# Fitting a nanobody to an EF-hand protein from Rozella allomycis

A leucine on one of the target's helices lies among side chains from all three binding loops of the starting nanobody. The target is the EF-hand 1, calcium-binding site domain-containing protein of Rozella allomycis, possibly a single domain of it. All structures and binding effects described here are computed, and none is measured.

Target sequence: MAELIPPFLTPKNQLSPLFEKIFTSIFKKYDLDQDGCLNKSELDAFALATNGEQFEEESLKKILELVEKNEQGFLTLKGFLQMYACQALADKDETWNDLKTHGFSYDYILEKMKRKEPIVPKHQIGRKNKSKKNHK

Starting nanobody: DVQLVESGGGLVQPGGSLRLSCAASGDDLETYAGGWYRQAPGKQRELVATIMFAGFYNYADSVKGRFTISRDNAKNTVYLQMNSLRPEDTAVYYCNASSFVTFRRVQDYWGQGTLVTVSS

Structure prediction before any mutation:
């Protein structure tokens, strides 16, 4: 088990603990004001970094109808994790592409697990003392 | 692809109850986010209720406490139990199944709708 990456999802179709941690770290990169939610600007930055473009308006509307959001309509951490649980169920390859884009390739995660090291984004290793770009 | 067929609509008096069913074929509903939407004459389609994995539910404020969405994966069916019905609940109710293949696009599948009329 330590030599294999756990599946994305538990039997109840929630993100497994490993991937909950990983996706939480990605969320926090874009939650610049640390309010536990992604406002429009932060969500656009996430979409641009991940997909190369903003979400389609109708798709974003649908996502926000399905997942947890705050009173202002901003995506919460829980909503972000629900969104990725949904994608992982539908398309594991697309989910791996997103992870790879954010510094979490399959081989990198496996290497960190084998060495029992913290799983942080590859591009953040050795950079904790430097100002990180706020908009990727 | 998934095909959705709603049933259970009809005429009911105010204060009454109905249970809508949405039977799916062609794919397993458990791999989709489920939902019920409604459209009254002359109005835009609006969210009624959604069901996500692990029992996460979302309800329109106007139906909270009166409507309950549920899913039976063995029957490949999503339900909407509607209690304490009011005339303003009169609408065509549509079942929806959604898949997040990419975050650029959500794939939506819709049933043909079932009419609910709440009237004396």
């Amino acid at each position: 088990m330590a030599e294999l990456i756990p599946p994305f999802l538990t039997p109840k179709n929630q993100l497994s603990p490993l991937f909950e941690k990983i996706f939480t770290s990605i969320f926090k990169k874009y939650d610049l004001d640390q309010d536990g939610c992604l406002n429009k600007s932060e969500l656009d930055a996430f979409a641009l970094a991940t997909n190369g473009e903003q979400f389609e308006e109708e798709s974003l509307k649908k996502i926000l109808e399905l997942v947890e959001k705050n009173e202002q309509g901003f995506l919460t951490l829980k909503g972000f994790l629900q969104m990725y649980a949904c994608q992982a169920l539908a398309d594991k390859d697309e989910t791996w592409n997103d992870l790879k884009t954010h510094g979490f390739s399959y081989d990198y995660i496996l290497e960190k697990m084998k060495r029992k090291e913290p799983i942080v984004p590859k591009h953040q290793i050795g950079r904790k003392n430097k100002s990180k770009k706020n908009h990727k | 692809d998934v095909q959705l067929v709603e049933s259970g609509g009809g005429l009911v008096q105010p204060g009454g109850s109905l249970r809508l069913s949405c039977a799916a074929s062609g794919d397993d509903l458990e791999t989709y986010a489920g939902g019920w939407y409604r459209q009254a004459p002359g109005k835009q389609r609006e969210l009624v209720a959604t069901i996500m994995f692990a029992g996460f539910y979302n309800y329109a404020d106007s139906v909270k406490g009166r409507f309950t969405i549920s899913r039976d994966n063995a029957k490949n069916t999503v339900y909407l139990q509607m209690n304490s019905l009011r005339p303003e609940d009169t609408a065509v109710y549509y079942c929806n199944a959604s898949s997040f293949v990419t975050f650029r696009r959500v794939q939506d599948y819709w049933g043909q709708g079932t009419l609910v009329t709440v009237s004396s």

That leucine is Leu66, with numbering sequential along each chain rather than by an antibody scheme. Each round alters the parent sequence, the best design up to that point, and is compared with it.

## Round 1: Gly55 to Val

Gly55 to Val gives a worse binder, by prediction. The CDR2 glycine has no steady target contact, and valine only grazes the target's Lys12. Neighbouring binder residue Ala54 leaves the target's Gln14, so the branched side chain may disturb the loop. The parent sequence stays.

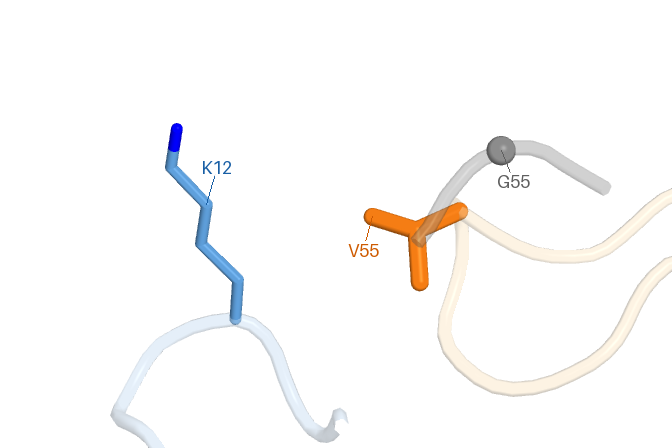
Gly55 to Val near Lys12, with the old side chain gray, the new one orange and target residues blue. Each close-up shows one of several predicted models, with close polar atoms joined by dashes; some don't hold up in repeat predictions, and the text doesn't count them.

## Round 2: Thr31 to Ile and Phe56 to Ile

With Thr31 to Ile and Phe56 to Ile, the predicted hold is looser. In CDR1, Ile31 only brushes the target's Leu89, which threonine rests against. In CDR2, Phe56 spans the target's Val67, Glu68 and Gln82, whereas isoleucine reaches just Gln82. Either loss could matter, and both replacements are dropped.

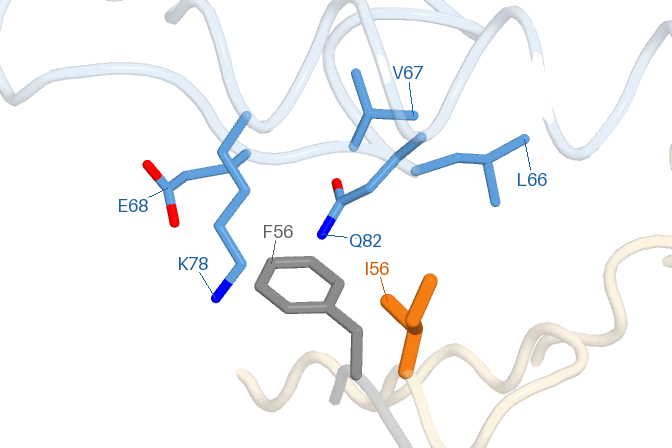
Phe56 to Ile, with target residues Val67, Glu68 and Gln82.

## Round 3: Thr50 to Asp

Thr50 to Asp is expected to weaken binding greatly. Both CDR2 side chains touch the target's Leu66, but aspartate brings a negative charge against that nonpolar surface and near the target's Glu65, a likely penalty. The binder's Asn58 also loses its hydrogen bond to the Glu65 backbone. Threonine stays.

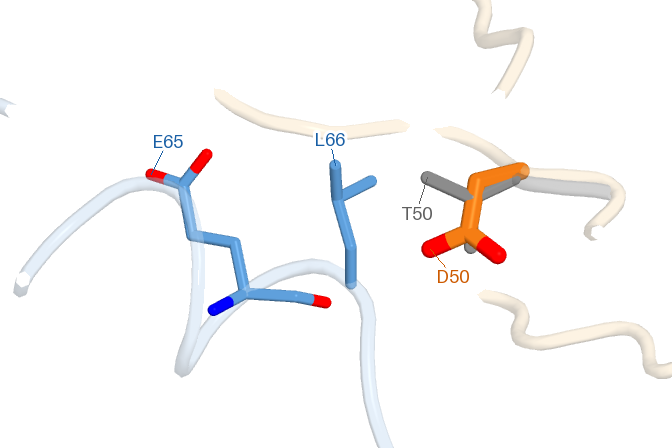
Thr50 to Asp, with target residues Glu65 and Leu66.

## Round 4: Phe103 to Ile

Evaluated by computation, Phe103 to Ile helps binding. This CDR3 position keeps the target's Met83, Tyr84 and Gln87 but releases Phe55. The binder's Arg104 now lies against Phe55 and Ala47, though it loses a backbone hydrogen bond to Ser59. A smaller hydrophobic side chain may let the loop settle better. Ile103 enters the parent sequence.

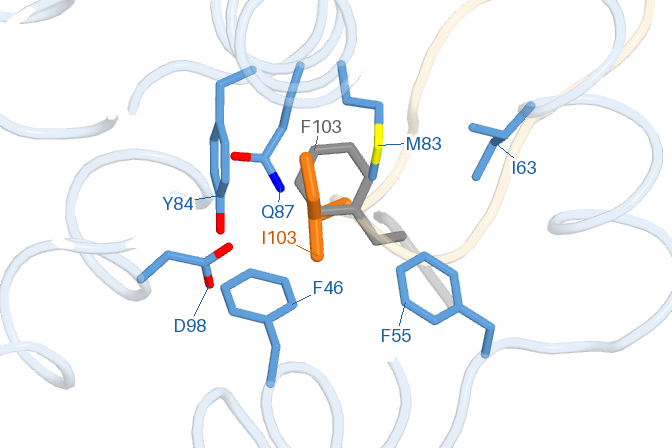
Phe103 to Ile, with target residues Phe55, Met83, Tyr84 and Gln87.

## Round 5: Phe56 to Pro and Asn96 to Phe

Phe56 to Pro with Asn96 to Phe yields a poorer predicted binder. Proline abandons the ring's contacts, which in this parent include the target's Lys78. In CDR3, Phe96 trades a hydrogen bond to the target's Lys62 for packing against Lys62 and Leu66. Hydrogen bonds to the Glu65 backbone also disappear. Neither replacement is kept.

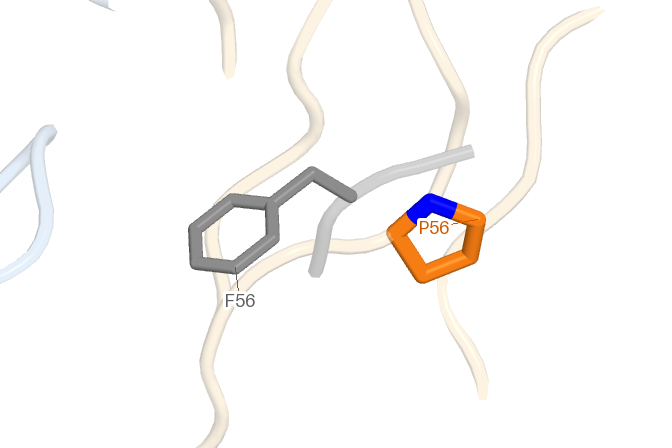
Phe56 to Pro, with the old binder laid onto the new pose and no target residue close enough to draw.

## Round 6: Ser99 to Asp

After Ser99 to Asp, the modelled grip is looser. Both CDR3 residues merely skim the target's Ala90, so local contacts do not explain the result. Farther away, the binder's Thr50 loses its hydrogen bond to the Glu65 backbone. Serine stays.

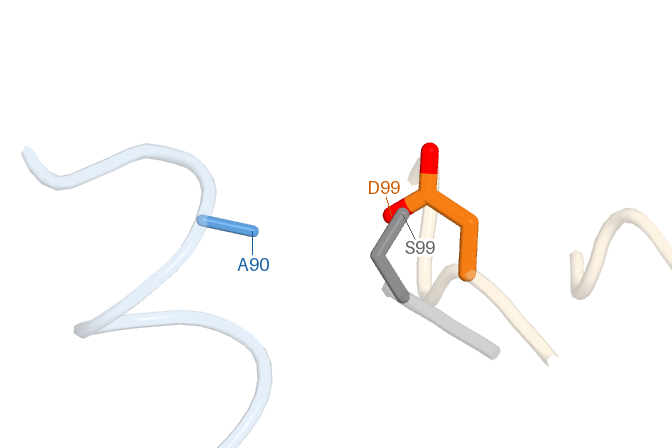
Ser99 to Asp beside the target's Ala90.

## Round 7: Glu30 to Tyr and Val106 to Thr

Glu30 to Tyr with Val106 to Thr is expected to weaken binding. CDR1 position 30 hardly reaches the target's Asn13 in either form. In CDR3, Thr106 keeps the backbone hydrogen bond to the target's Ser59 and contact with Ile63, but leaves Lys62. A hydroxyl may suit this spot less than valine's methyl, though the pair hides each replacement's share. Both are dropped.

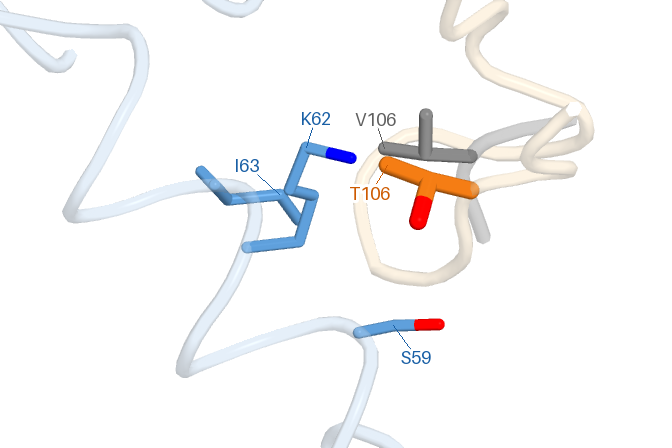
Val106 to Thr, with target residues Ser59, Lys62 and Ile63.

## Round 8: Thr50 to Ser

In the model, Thr50 to Ser hurts binding. Threonine bonds to the target's Glu65 backbone and presses against Leu66, while serine loses the bond and scarcely meets the leucine. The missing methyl group probably both supplies packing and orients the hydroxyl. The parent sequence stands.

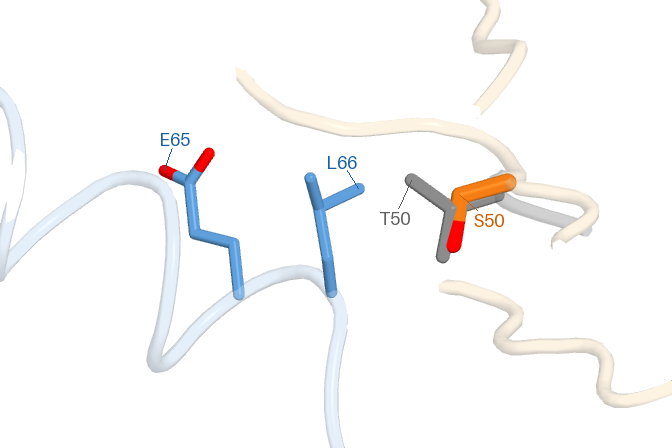
Thr50 to Ser, with target residues Glu65 and Leu66.

## Round 9: Phe53 to Asn

Phe53 to Asn makes little difference to predicted binding. This CDR2 position keeps the target's Cys86 and Leu89 but loses Asn13. The binder's Val101 gains contact with Ala90 and Asp91, perhaps compensating. The ring appears dispensable, but the parent sequence retains it.

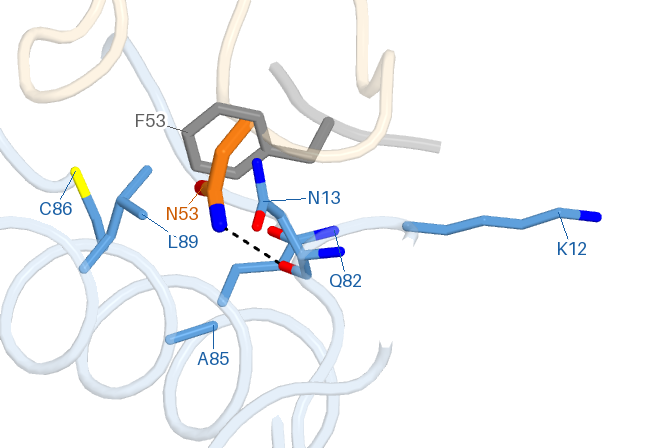
Phe53 to Asn, with target residues Asn13, Cys86 and Leu89.

## Round 10: Phe53 to Asn and Arg105 to Ser

With Phe53 to Asn and Arg105 to Ser, the computed hold is neither clearly tighter nor looser. Asn53 here touches the target's Cys86 and bonds to the Asn13 backbone. In CDR3, Ser105 replaces a salt bridge to the target's Glu56 with a hydrogen bond, suggesting that the charge is not essential. The parent sequence is unchanged.

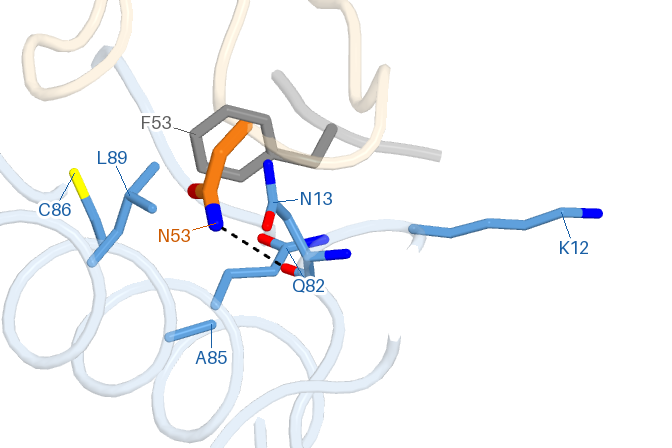
Phe53 to Asn, with target residues Asn13, Cys86 and Leu89.

## Round 11: Ser98 to Tyr and Ile103 to Asn

Ser98 to Tyr with Ile103 to Asn is expected to weaken binding greatly. In CDR3, Tyr98 exchanges a hydrogen bond to the target's Lys62 for contact with Leu66. Asn103 leaves the target's Met83, Tyr84 and Gln87, and bonds through its backbone to Asn51. Lost hydrophobic packing is a plausible cause, but tyrosine's bulk may contribute. Both are discarded.

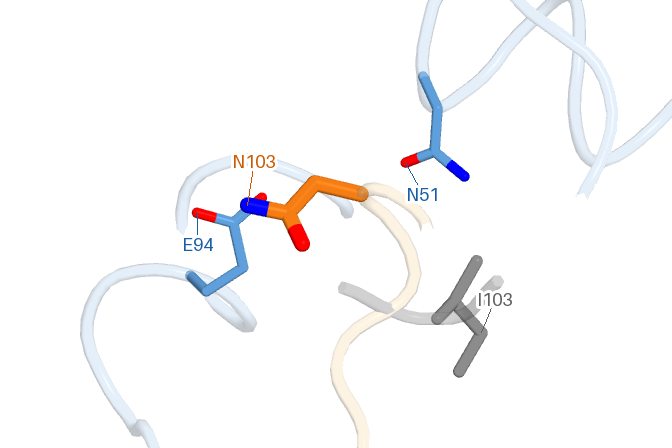
Ile103 to Asn near target residues Asn51 and Glu94, with the old binder laid onto the new pose.

## Round 12: Thr50 to Leu

When modelled, Thr50 to Leu hurts binding. Leucine still meets the target's Leu66 but has no hydroxyl for the Glu65 backbone. Together with aspartate and serine, it suggests that this position needs threonine's compact pairing of methyl and hydroxyl. Threonine remains.

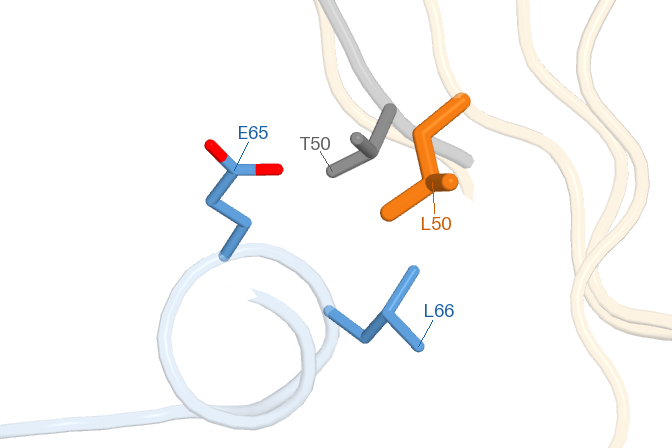
Thr50 to Leu, with target residues Glu65 and Leu66.

## Round 13: Phe56 to Leu and Asn96 to Arg

Phe56 to Leu with Asn96 to Arg makes a worse predicted binder. Leu56 only grazes the target's Lys78 and Gln82. Arg96 gains a salt bridge to the target's Glu65 and touches Leu66, but hydrogen bonds to Lys62 and the Glu65 backbone vanish. The new charge pair apparently cannot offset the combined losses, and neither replacement is kept.

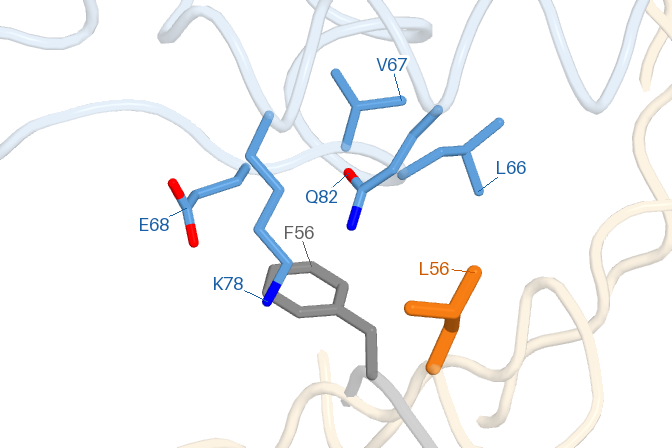
Phe56 to Leu, with target residues Val67, Glu68, Lys78 and Gln82.

## Round 14: Arg104 to Tyr and Val106 to Leu

With Arg104 to Tyr and Val106 to Leu, the predicted hold is tighter. In CDR3, Tyr104 keeps the target's Ala47, Asn51 and Phe55, leaves Glu53 and adds Phe46, Thr50 and Asp98. It forms hydrogen bonds to the target's Tyr84 and Asp98, and pairs backbones with Glu56. Leu106 preserves valine's contacts and also lies against the target's Ser59. Fuller packing may explain the gain, but neither replacement can be credited alone. Both enter the parent sequence.

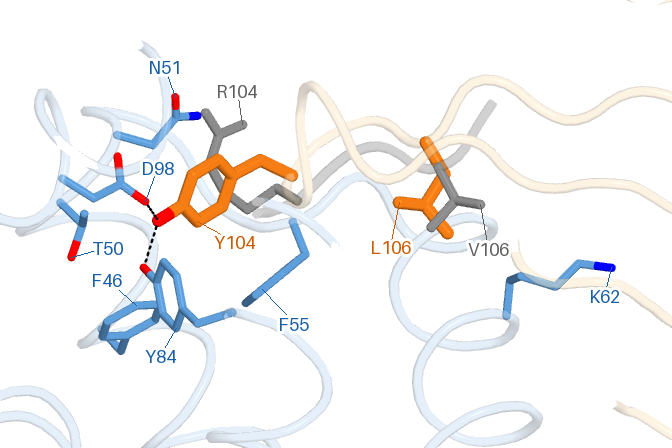
Arg104 to Tyr and Val106 to Leu, with target residues including Phe46, Phe55, Lys62, Tyr84 and Asp98.

## Round 15: Tyr104 to Ile

Tyr104 to Ile is expected to improve binding. Isoleucine gives up tyrosine's hydrogen bonds and rests against the target's Ala47, Asn51, Glu53 and Phe55. Elsewhere, the binder's Thr50 regains its bond to the Glu65 backbone, and Thr31 returns to Leu89. Local contacts alone do not explain the gain; a compact side chain may seat the whole nanobody better. Ile104 is kept.

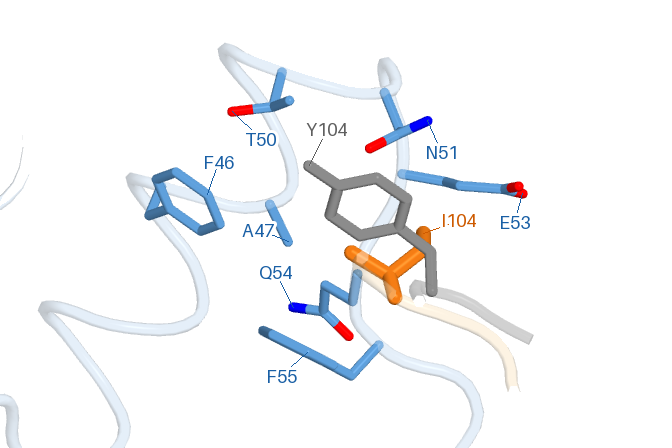
Tyr104 to Ile, with target residues Ala47, Asn51, Glu53 and Phe55.

## The resulting design

The best design carries Phe103 to Ile, Arg104 to Ile and Val106 to Leu, all in CDR3. It is predicted to bind far better than the starting nanobody, with a confidently modelled interface.

Final nanobody: DVQLVESGGGLVQPGGSLRLSCAASGDDLETYAGGWYRQAPGKQRELVATIMFAGFYNYADSVKGRFTISRDNAKNTVYLQMNSLRPEDTAVYYCNASSFVTIIRLQDYWGQGTLVTVSS

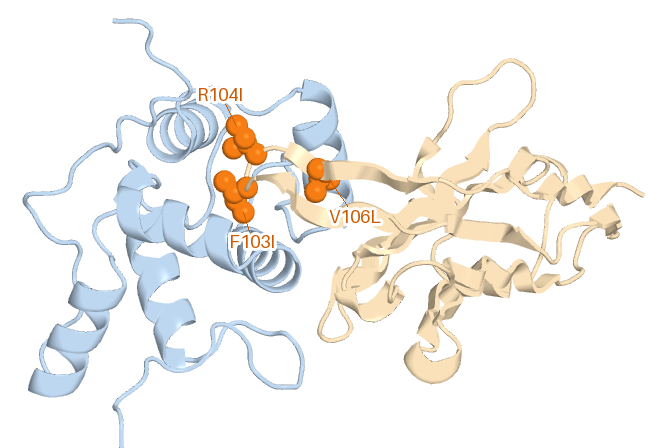
The final complex, with the target pale blue, the binder pale orange and side chains that differ from the start as orange spheres.

## What the target asks of a binder

The predictions favor branched, nonpolar side chains in CDR3: Ile103 against the target's Phe46, Met83, Tyr84 and Gln87, and Ile104 against Ala47 and Phe55. Leu106 fits beside the target's Lys62 and Ile63, though its separate benefit is untested. The binder's Phe100, never varied, covers Ile63, Met83, Cys86 and Gln87.

At the target's Glu65 and Leu66, the models prefer threonine at binder position 50. They also support keeping the broad ring of Phe56 and the small polar Asn96 and Ser98, which bond to the target's Lys62, although these change only alongside other replacements. Binder positions 53 and 105 appear to tolerate small polar residues.

The predictions argue against aspartate at binder positions 50 and 99 and valine at 55, and more tentatively against polar side chains at 103 and 106. Throughout, they favor a close overall fit above any single added hydrogen bond or salt bridge.